Client: My target is the Fe-S assembly protein IscX from Actinomycetes: MRWTDIQQIAARLAAKHPDRAPLSVEFPEVRDLVIGLEGFSDDPARYNVRILESIQLAWSDRRNGSDASNGSGGKD

The starting design is an antibody Fv: VH: QVQLVQSGAEVKKPGASVKVSCKAFGYTFTDYLMHWVRQAPGQGLEWVGWIYPRRGVPRYAQKFQGRVTMTRDTSISTAYMELSRLRSDDTAVYYCARALNLDLWAFDSWGQGTMVTVSS VL: DIQMTQSPSSVSASVGDRVTIACQASQYINNYLNWYQQRPGKAPQLLIYKASTLHSGVPSRFSGSGSGTDFTLTINSLQPEDFATYYCQQDLDIALTFGGGTKLEIK

How does it sit on the target?

Consultant: It has no reliably predicted placement. Every structure and outcome here is computed, and none has been confirmed by experiment. H: and L: mark the antibody's heavy and light chains, each numbered sequentially, and unprefixed residues belong to the target.

Client: What does L:L92D do in CDR-L3?

Consultant: Predicted affinity rises sharply. The antibody now takes a defined pose, with L:Asp92 hydrogen-bonding to Asn48. A carboxylate can accept a hydrogen bond where leucine's side chain cannot, which probably suits this polar spot. This becomes the working design.

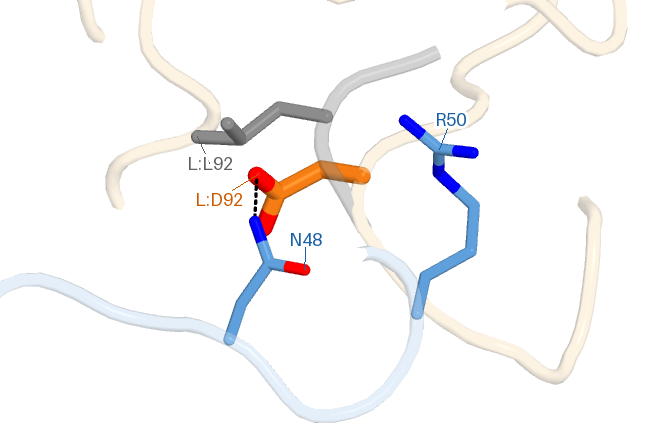
L:L92D near Asn48 and Arg50, with the old side chain gray, the new one orange and target residues blue. Each close-up shows one of several predicted models, with close polar atoms joined by dashes; the text goes by what most predictions agree on, which may be fewer bonds.

Client: And H:L102G in CDR-H3?

Consultant: Predicted affinity falls steeply. H:Leu102 rests against the helical residues Leu57 and Ala58 while its backbone bonds to Ser54. With glycine, no dependable pose emerges, plausibly because hydrophobic packing disappears and the loop loosens. Leucine stays.

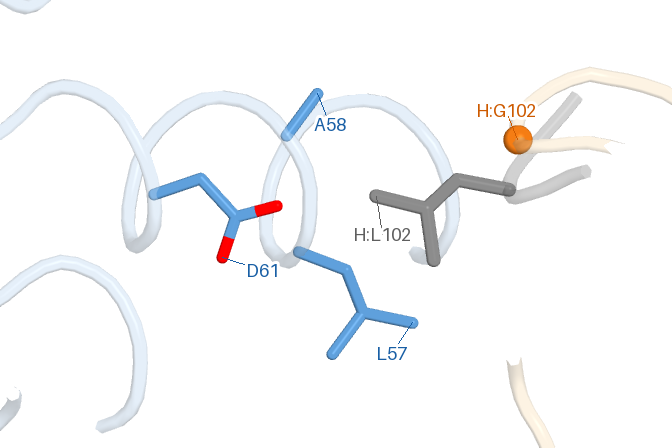
H:L102G overlaid on the earlier pose, beside Leu57, Ala58 and Asp61.

Client: How about H:R55E/H:V57T/H:D103R?

Consultant: There is a large fall in predicted affinity, and the placement becomes uncertain. In the working design, H:Arg55 of CDR-H2 touches Leu23, bonds to the Ser60 backbone and forms a salt bridge with Asp61. H:Val57 grazes Leu23, and H:Asp103 contacts Ile6 and Arg50. Glutamate may repel Asp61, but the replacements cannot be judged separately. None is kept.

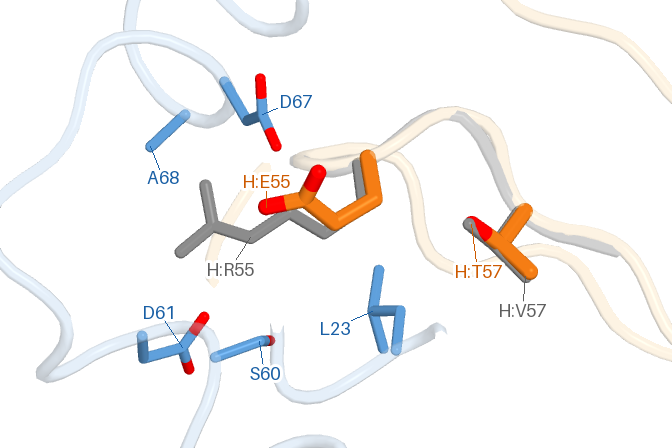
H:R55E/H:V57T overlaid on the earlier pose, near Leu23, Ser60 and Asp61.

Client: What comes of H:R55Y/L:I94L?

Consultant: Predicted affinity rises, and both enter the working design. H:Tyr55 gives up the salt bridge but lies against Leu23 and Ser60, hydrogen-bonding to Ser60 and Asp61. L:Leu94 keeps isoleucine's contact with Val49 and also reaches Arg50 and Glu53, although H:Arg59 stops packing against Glu53. Broader coverage by either new side chain could explain the gain.

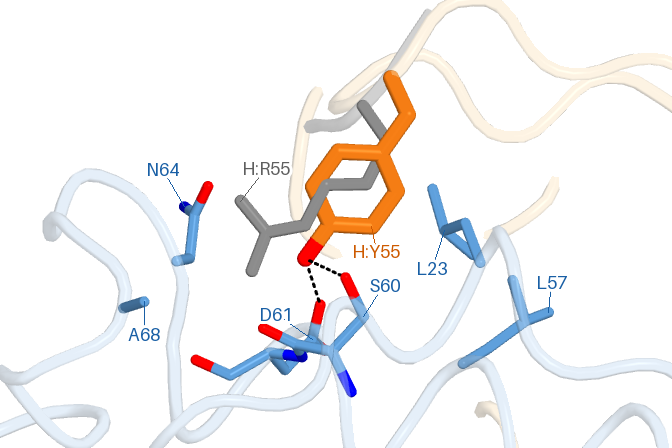
H:R55Y with Leu23, Ser60 and Asp61.

Client: What about H:R59S/H:L102V/L:L94F?

Consultant: Predicted affinity falls heavily, with no trustworthy pose, so the working design stands. Serine cannot reproduce the salt bridge from H:Arg59 to Glu53. Valine may be too short for Leu57 and Ala58, and phenylalanine too bulky beside Val49.

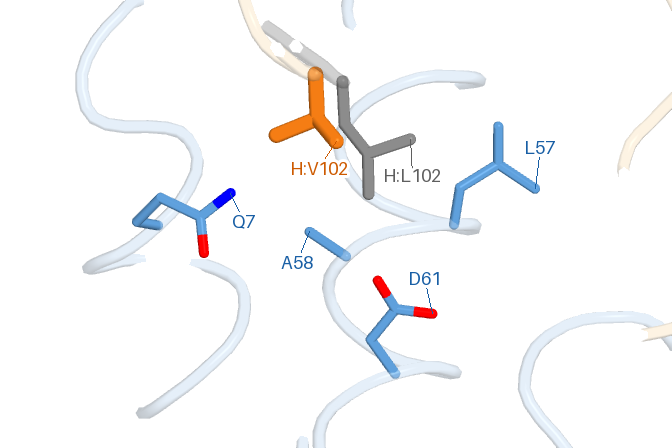
H:L102V placed on the earlier pose, near Leu57 and Ala58.

Client: And H:D103L/H:W105D/L:Y28K?

Consultant: This design is set aside, as predicted affinity falls sharply and the pose is unresolved. H:Asp103 normally hydrogen-bonds to Gln7, H:Trp105 lies across Arg50 and Glu53, and L:Tyr28 only brushes Arg46. Exchanging a broad ring for a small acid beside Glu53 is one plausible cause.

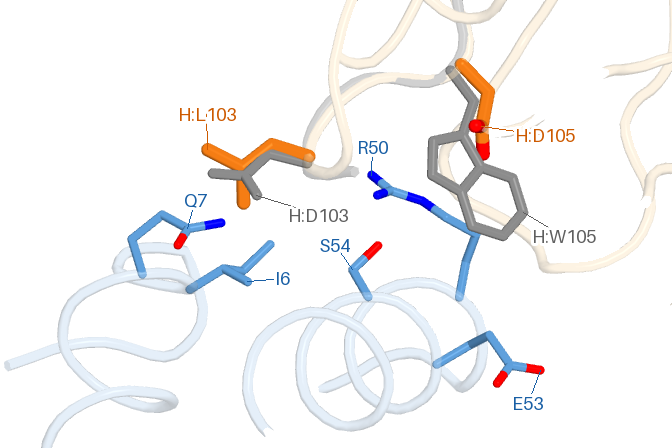
H:D103L/H:W105D placed on the earlier pose, with Gln7, Arg50 and Glu53.

Client: How does H:Y55R/L:N31S/L:D92S fare?

Consultant: Predicted affinity falls, and nothing carries forward. H:Arg55 holds Leu23 and the Ser60 backbone and reaches Asn64, but lacks tyrosine's bonds to Asp61. L:Ser92 loses the hydrogen bonds to Asn48. Nearby, L:Asp91 gains a salt bridge to Arg50 as L:Leu94 slips off that residue. Neither side chain at L:31 makes lasting contact, so the lost bonds seem the likelier cost.

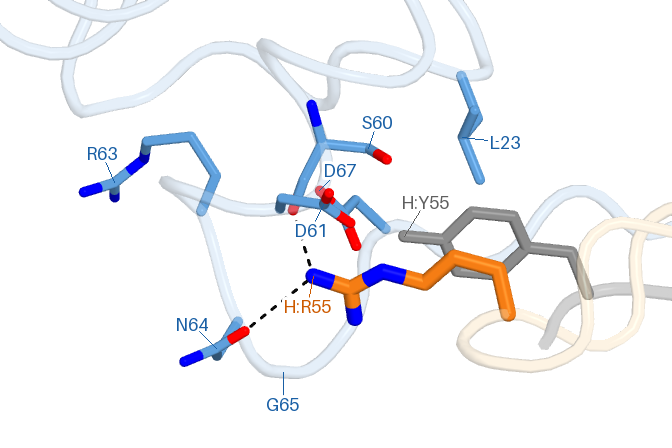
H:Y55R among Leu23, Ser60, Asp61 and Asn64.

Client: What happens with H:L102F/H:L104T/L:D92S?

Consultant: Predicted affinity falls a long way, leaving no clear pose, and the design is dropped. Phenylalanine may crowd the surface that H:Leu102 covers at Leu57 and Ala58. However, H:Leu104, which skims Arg50, and L:Asp92, which bonds to Asn48, are replaced too, so the cause stays open.

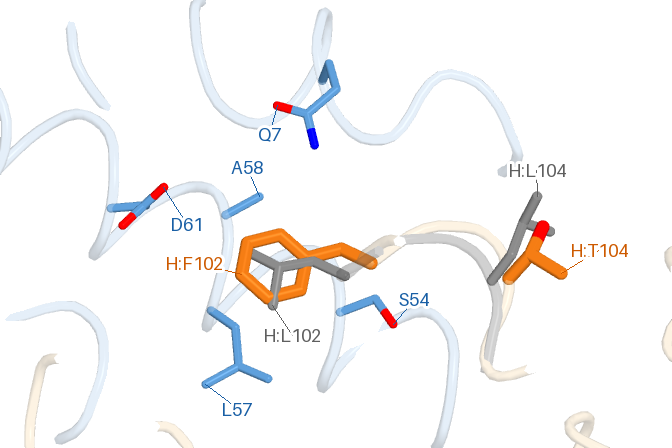
H:L102F/H:L104T with Ser54, Leu57 and Ala58.

Client: And the pair H:Y55R/L:D92S?

Consultant: The fall in predicted affinity is large, so neither is adopted. H:Arg55 retains only Leu23, and L:Ser92 no longer bonds to Asn48. H:Tyr52 leaves Leu57 and L:Leu94 leaves Arg50, though L:Asp91 again pairs with Arg50. The version including L:N31S suffers less, which direct contacts at L:31 do not explain.

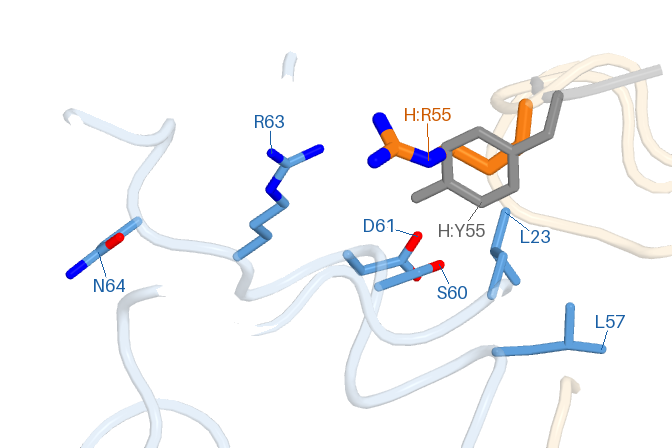
H:Y55R beside Leu23, Leu57, Ser60 and Asp61.

Client: What does H:P58T/L:N30D/L:D92S give?

Consultant: A rise in predicted affinity, making this the working design. In CDR-L1, L:Asp30 forms a salt bridge with the loop residue Arg46, where asparagine had no stable partner. L:Ser92 gives up the Asn48 bonds, while L:Asp91 pairs with Arg50. H:Thr58, like the proline, stays clear of the target, but neighboring H:Arg59 regains its packing against Glu53. H:Tyr52 loses Leu57 and L:Leu94 loses Arg50. Matching both target arginines with acids is an attractive explanation, though no replacement is isolated.

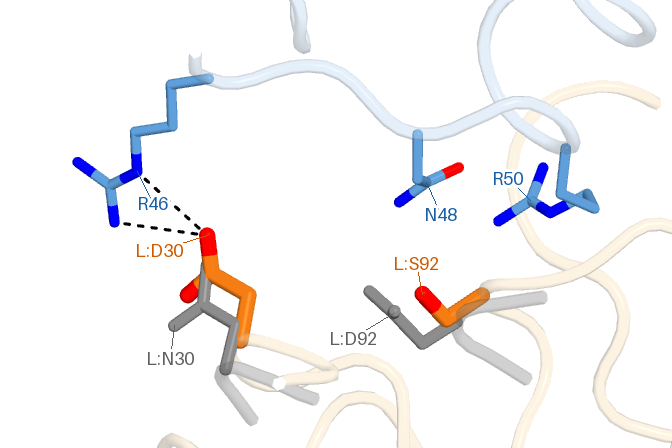
L:D92S/L:N30D with Arg46, Asn48 and Arg50.

Client: How about H:N101E/H:W105Y?

Consultant: Predicted affinity falls sharply, and both are discarded. H:Tyr105 still lies against Arg50 and bonds to Glu53, but loses tryptophan's packing on Glu53 and its bond to Ser54. H:Asp103 also lets go of Gln7. New contacts from H:Trp50 to Glu53 and H:Tyr52 to Leu57 apparently do not compensate. Position H:101 has no persistent contact either way, although its added charge could matter.

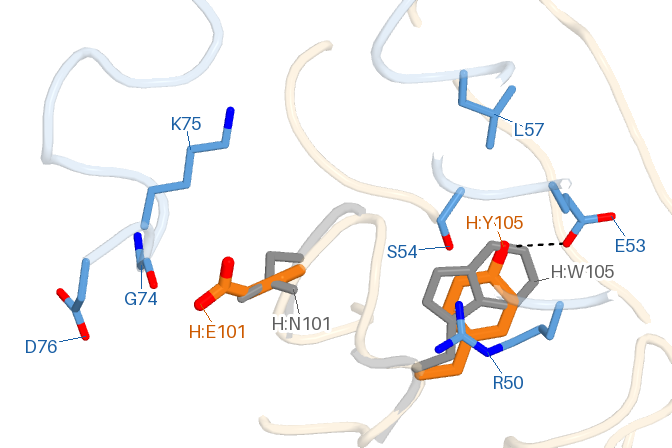
H:W105Y/H:N101E near Arg50, Glu53, Ser54 and Lys75.

Client: What does L:S92Y do alone?

Consultant: Predicted affinity falls, so serine stays. Tyrosine packs against Asn48, whereas serine only skims Asn48, Val49 and Arg50. Added contact need not help: considering the starting leucine as well, this polar spot seems to disfavor bulky, largely hydrophobic groups.

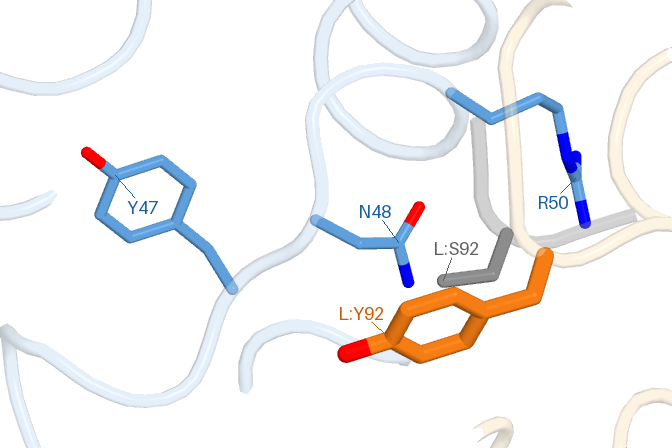
L:S92Y beside Tyr47, Asn48 and Arg50.

Client: And H:R54K/H:D103L/H:W105D?

Consultant: Predicted affinity falls steeply and no settled pose remains, so the working design is unchanged. Lysine keeps the charge of H:Arg54 but may miss its salt-bridge geometry with Asp61. The other replacements remove the side chains bonding to Gln7 and covering Arg50 and Glu53. That pair also appears in an earlier large loss, which casts suspicion on it.

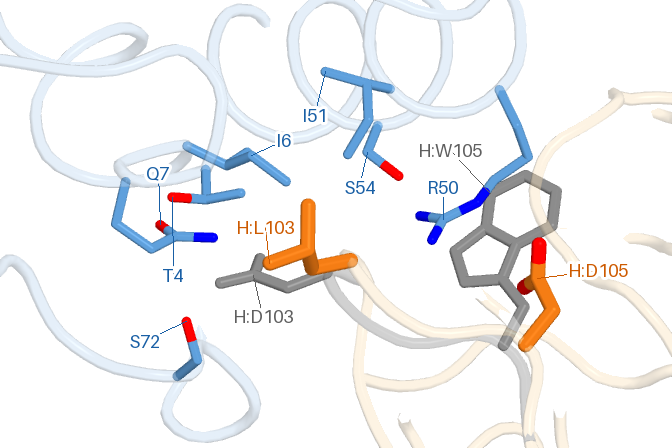
H:D103L/H:W105D superimposed on the earlier pose, near Ile6, Gln7, Arg50 and Ser54.

Client: What about H:N101F/L:D30L/L:S92N?

Consultant: It brings a large fall in predicted affinity and is not kept. L:Asn92 gains a hydrogen bond to Asn48, but L:Leu30 cannot keep the Arg46 salt bridge, and H:Phe101 finds no regular partner. H:Asp103 loses Gln7, and L:Tyr32 loses Ile51. The result fits a useful role for the acid at L:30 without proving it.

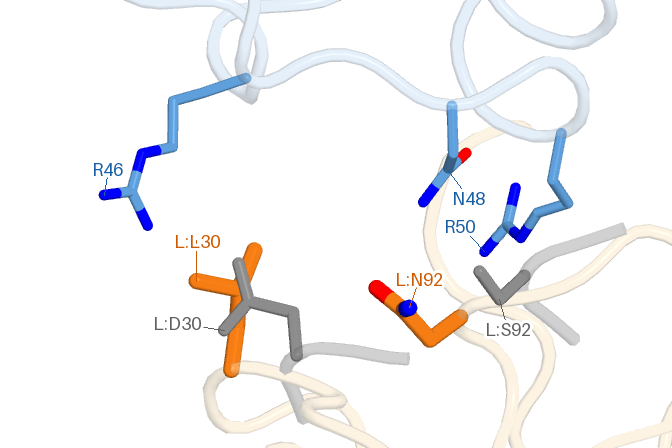
L:S92N/L:D30L with Arg46, Asn48 and Arg50.

Client: How does H:Y55N/H:W105N compare?

Consultant: Predicted affinity falls, so the working design holds. H:Asn55 lacks tyrosine's bonds to Ser60, Asp61 and Asn64. H:Asn105 merely brushes Arg50, where tryptophan engages Arg50, Glu53 and Ser54. H:Val57 picks up Leu23, but L:Asp91 loses its backbone bond to Arg50. The smaller side chains probably leave too much helical surface uncovered, though their shares are unclear.

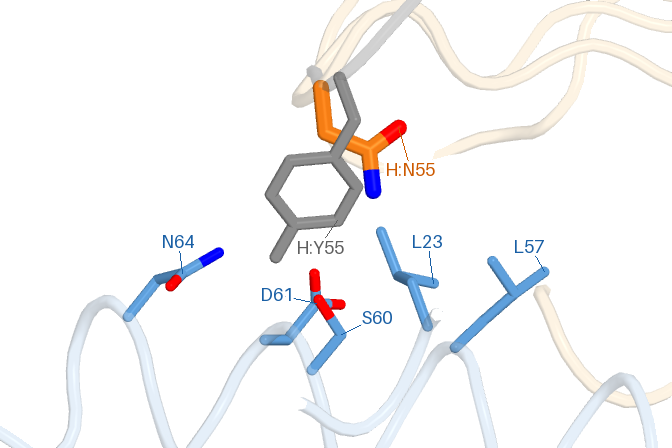
H:Y55N near Leu23, Leu57 and Ser60.

Client: And H:Y52K/H:R59K/H:L104F?

Consultant: Predicted affinity falls greatly, without a credible pose, and all three are left behind. H:Tyr52 and H:Arg59 each combine packing with a polar bond, to Asp61 and Glu53 respectively. Lysine complements those acids in charge but perhaps not in shape. Phenylalanine also adds bulk where H:Leu104 hardly reaches Arg50.

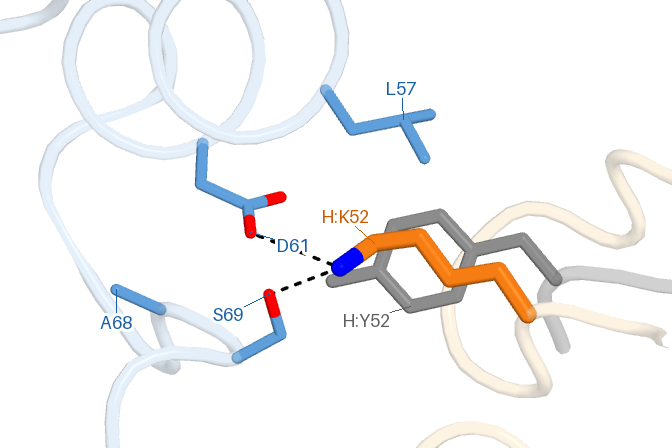
H:Y52K with Leu57, Asp61 and Ala68.

Client: What follows from H:Y55E/L:S92Y/L:L94D?

Consultant: Predicted affinity falls far below that of the working design, which stays, and the placement is indefinite. Glutamate puts negative charge near Asp61, and aspartate does so where L:Leu94 nestles against Phe27, Val49 and Glu53. Repulsion and lost hydrophobic contact are likely, and L:S92Y is already unfavorable alone.

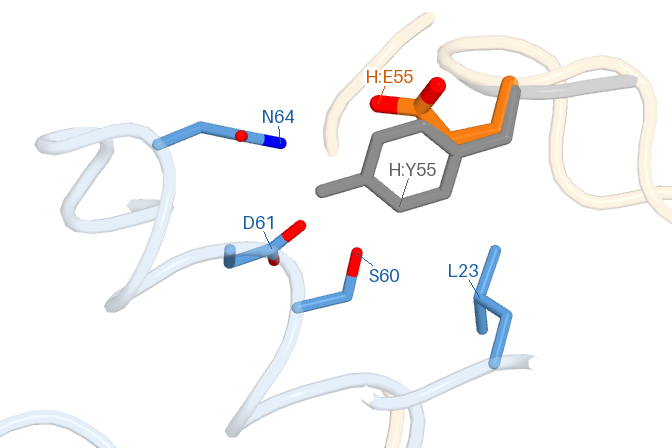
H:Y55E superimposed on the earlier pose, beside Leu23, Ser60, Asp61 and Asn64.

Client: What about H:D31S/H:Y55N/H:D103K?

Consultant: Predicted affinity rises, and all three are kept. In CDR-H1, where aspartate had no lasting contact, H:Ser31 touches Ser72 and bonds to the backbones of Gly71 and Gly73. H:Lys103 loses Gln7 but preserves the Ile6 contact and the backbone bond to Arg50. It also bonds to the Thr4 backbone and lies against Thr4 and Asp76, an acid its charge may suit. H:Asn55 only grazes Leu23 and Ser60, and L:Tyr32 loses Ile51. The new contacts with both ends of the target chain plausibly outweigh those losses.

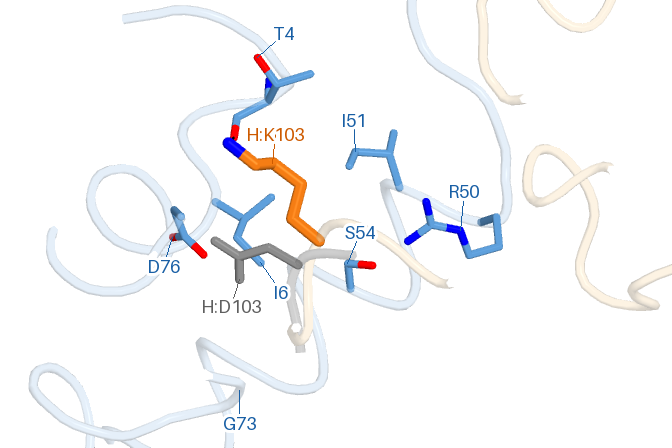
H:D103K among Thr4, Ile6, Arg50 and Asp76.

Client: Which design ranks highest overall?

Consultant: The one just described: VH: QVQLVQSGAEVKKPGASVKVSCKAFGYTFTSYLMHWVRQAPGQGLEWVGWIYPRNGVTRYAQKFQGRVTMTRDTSISTAYMELSRLRSDDTAVYYCARALNLKLWAFDSWGQGTMVTVSS VL: DIQMTQSPSSVSASVGDRVTIACQASQYIDNYLNWYQQRPGKAPQLLIYKASTLHSGVPSRFSGSGSGTDFTLTINSLQPEDFATYYCQQDSDLALTFGGGTKLEIK

It differs from the start by H:D31S/H:R55N/H:P58T/H:D103K and L:N30D/L:L92S/L:I94L. Its predicted affinity is far higher, and its interface is modelled with confidence.

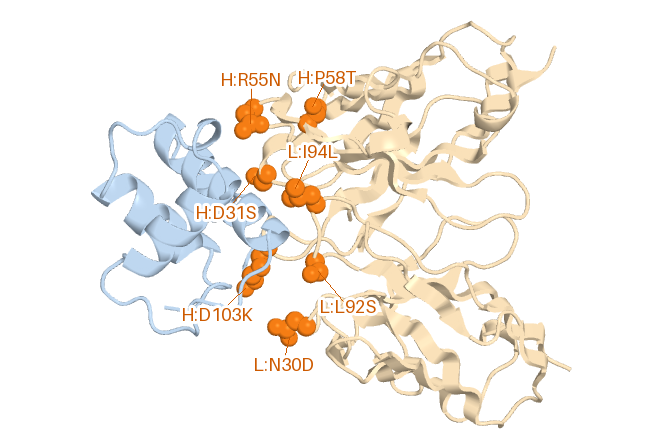
The whole final complex, with the target pale blue, the binder pale orange and side chains that differ from the start as orange spheres.

Client: So what does this target want from a binder?

Consultant: The predictions favor a well-fitted hydrophobic center on the target's helical face. That means leucine at H:102 against Leu57 and Ala58, tryptophans at H:50 and H:105 around Glu53, and leucine at L:94 against Phe27 and Val49. Of these, only H:102 is probed by a single replacement.

Around that center, they favor complementary partners: L:Asp30 for Arg46, L:Asp91 for Arg50, H:Arg59 for Glu53, and H:Arg54 with H:Tyr52 for Asp61. Position L:92 appears to suit a small polar residue, either aspartate or, in the company of L:Asp30 and H:Thr58, serine. Serine at H:31 and lysine at H:103 extend the interface to the target's ends, and alongside them H:55 can do without tyrosine.

The predictions argue against removing or resizing the H:Leu102 side chain, replacing H:Trp105, putting bulk at L:92, or facing Glu53 and Asp61 with acids. Most of these preferences come from combined replacements, so each may depend on its neighbors.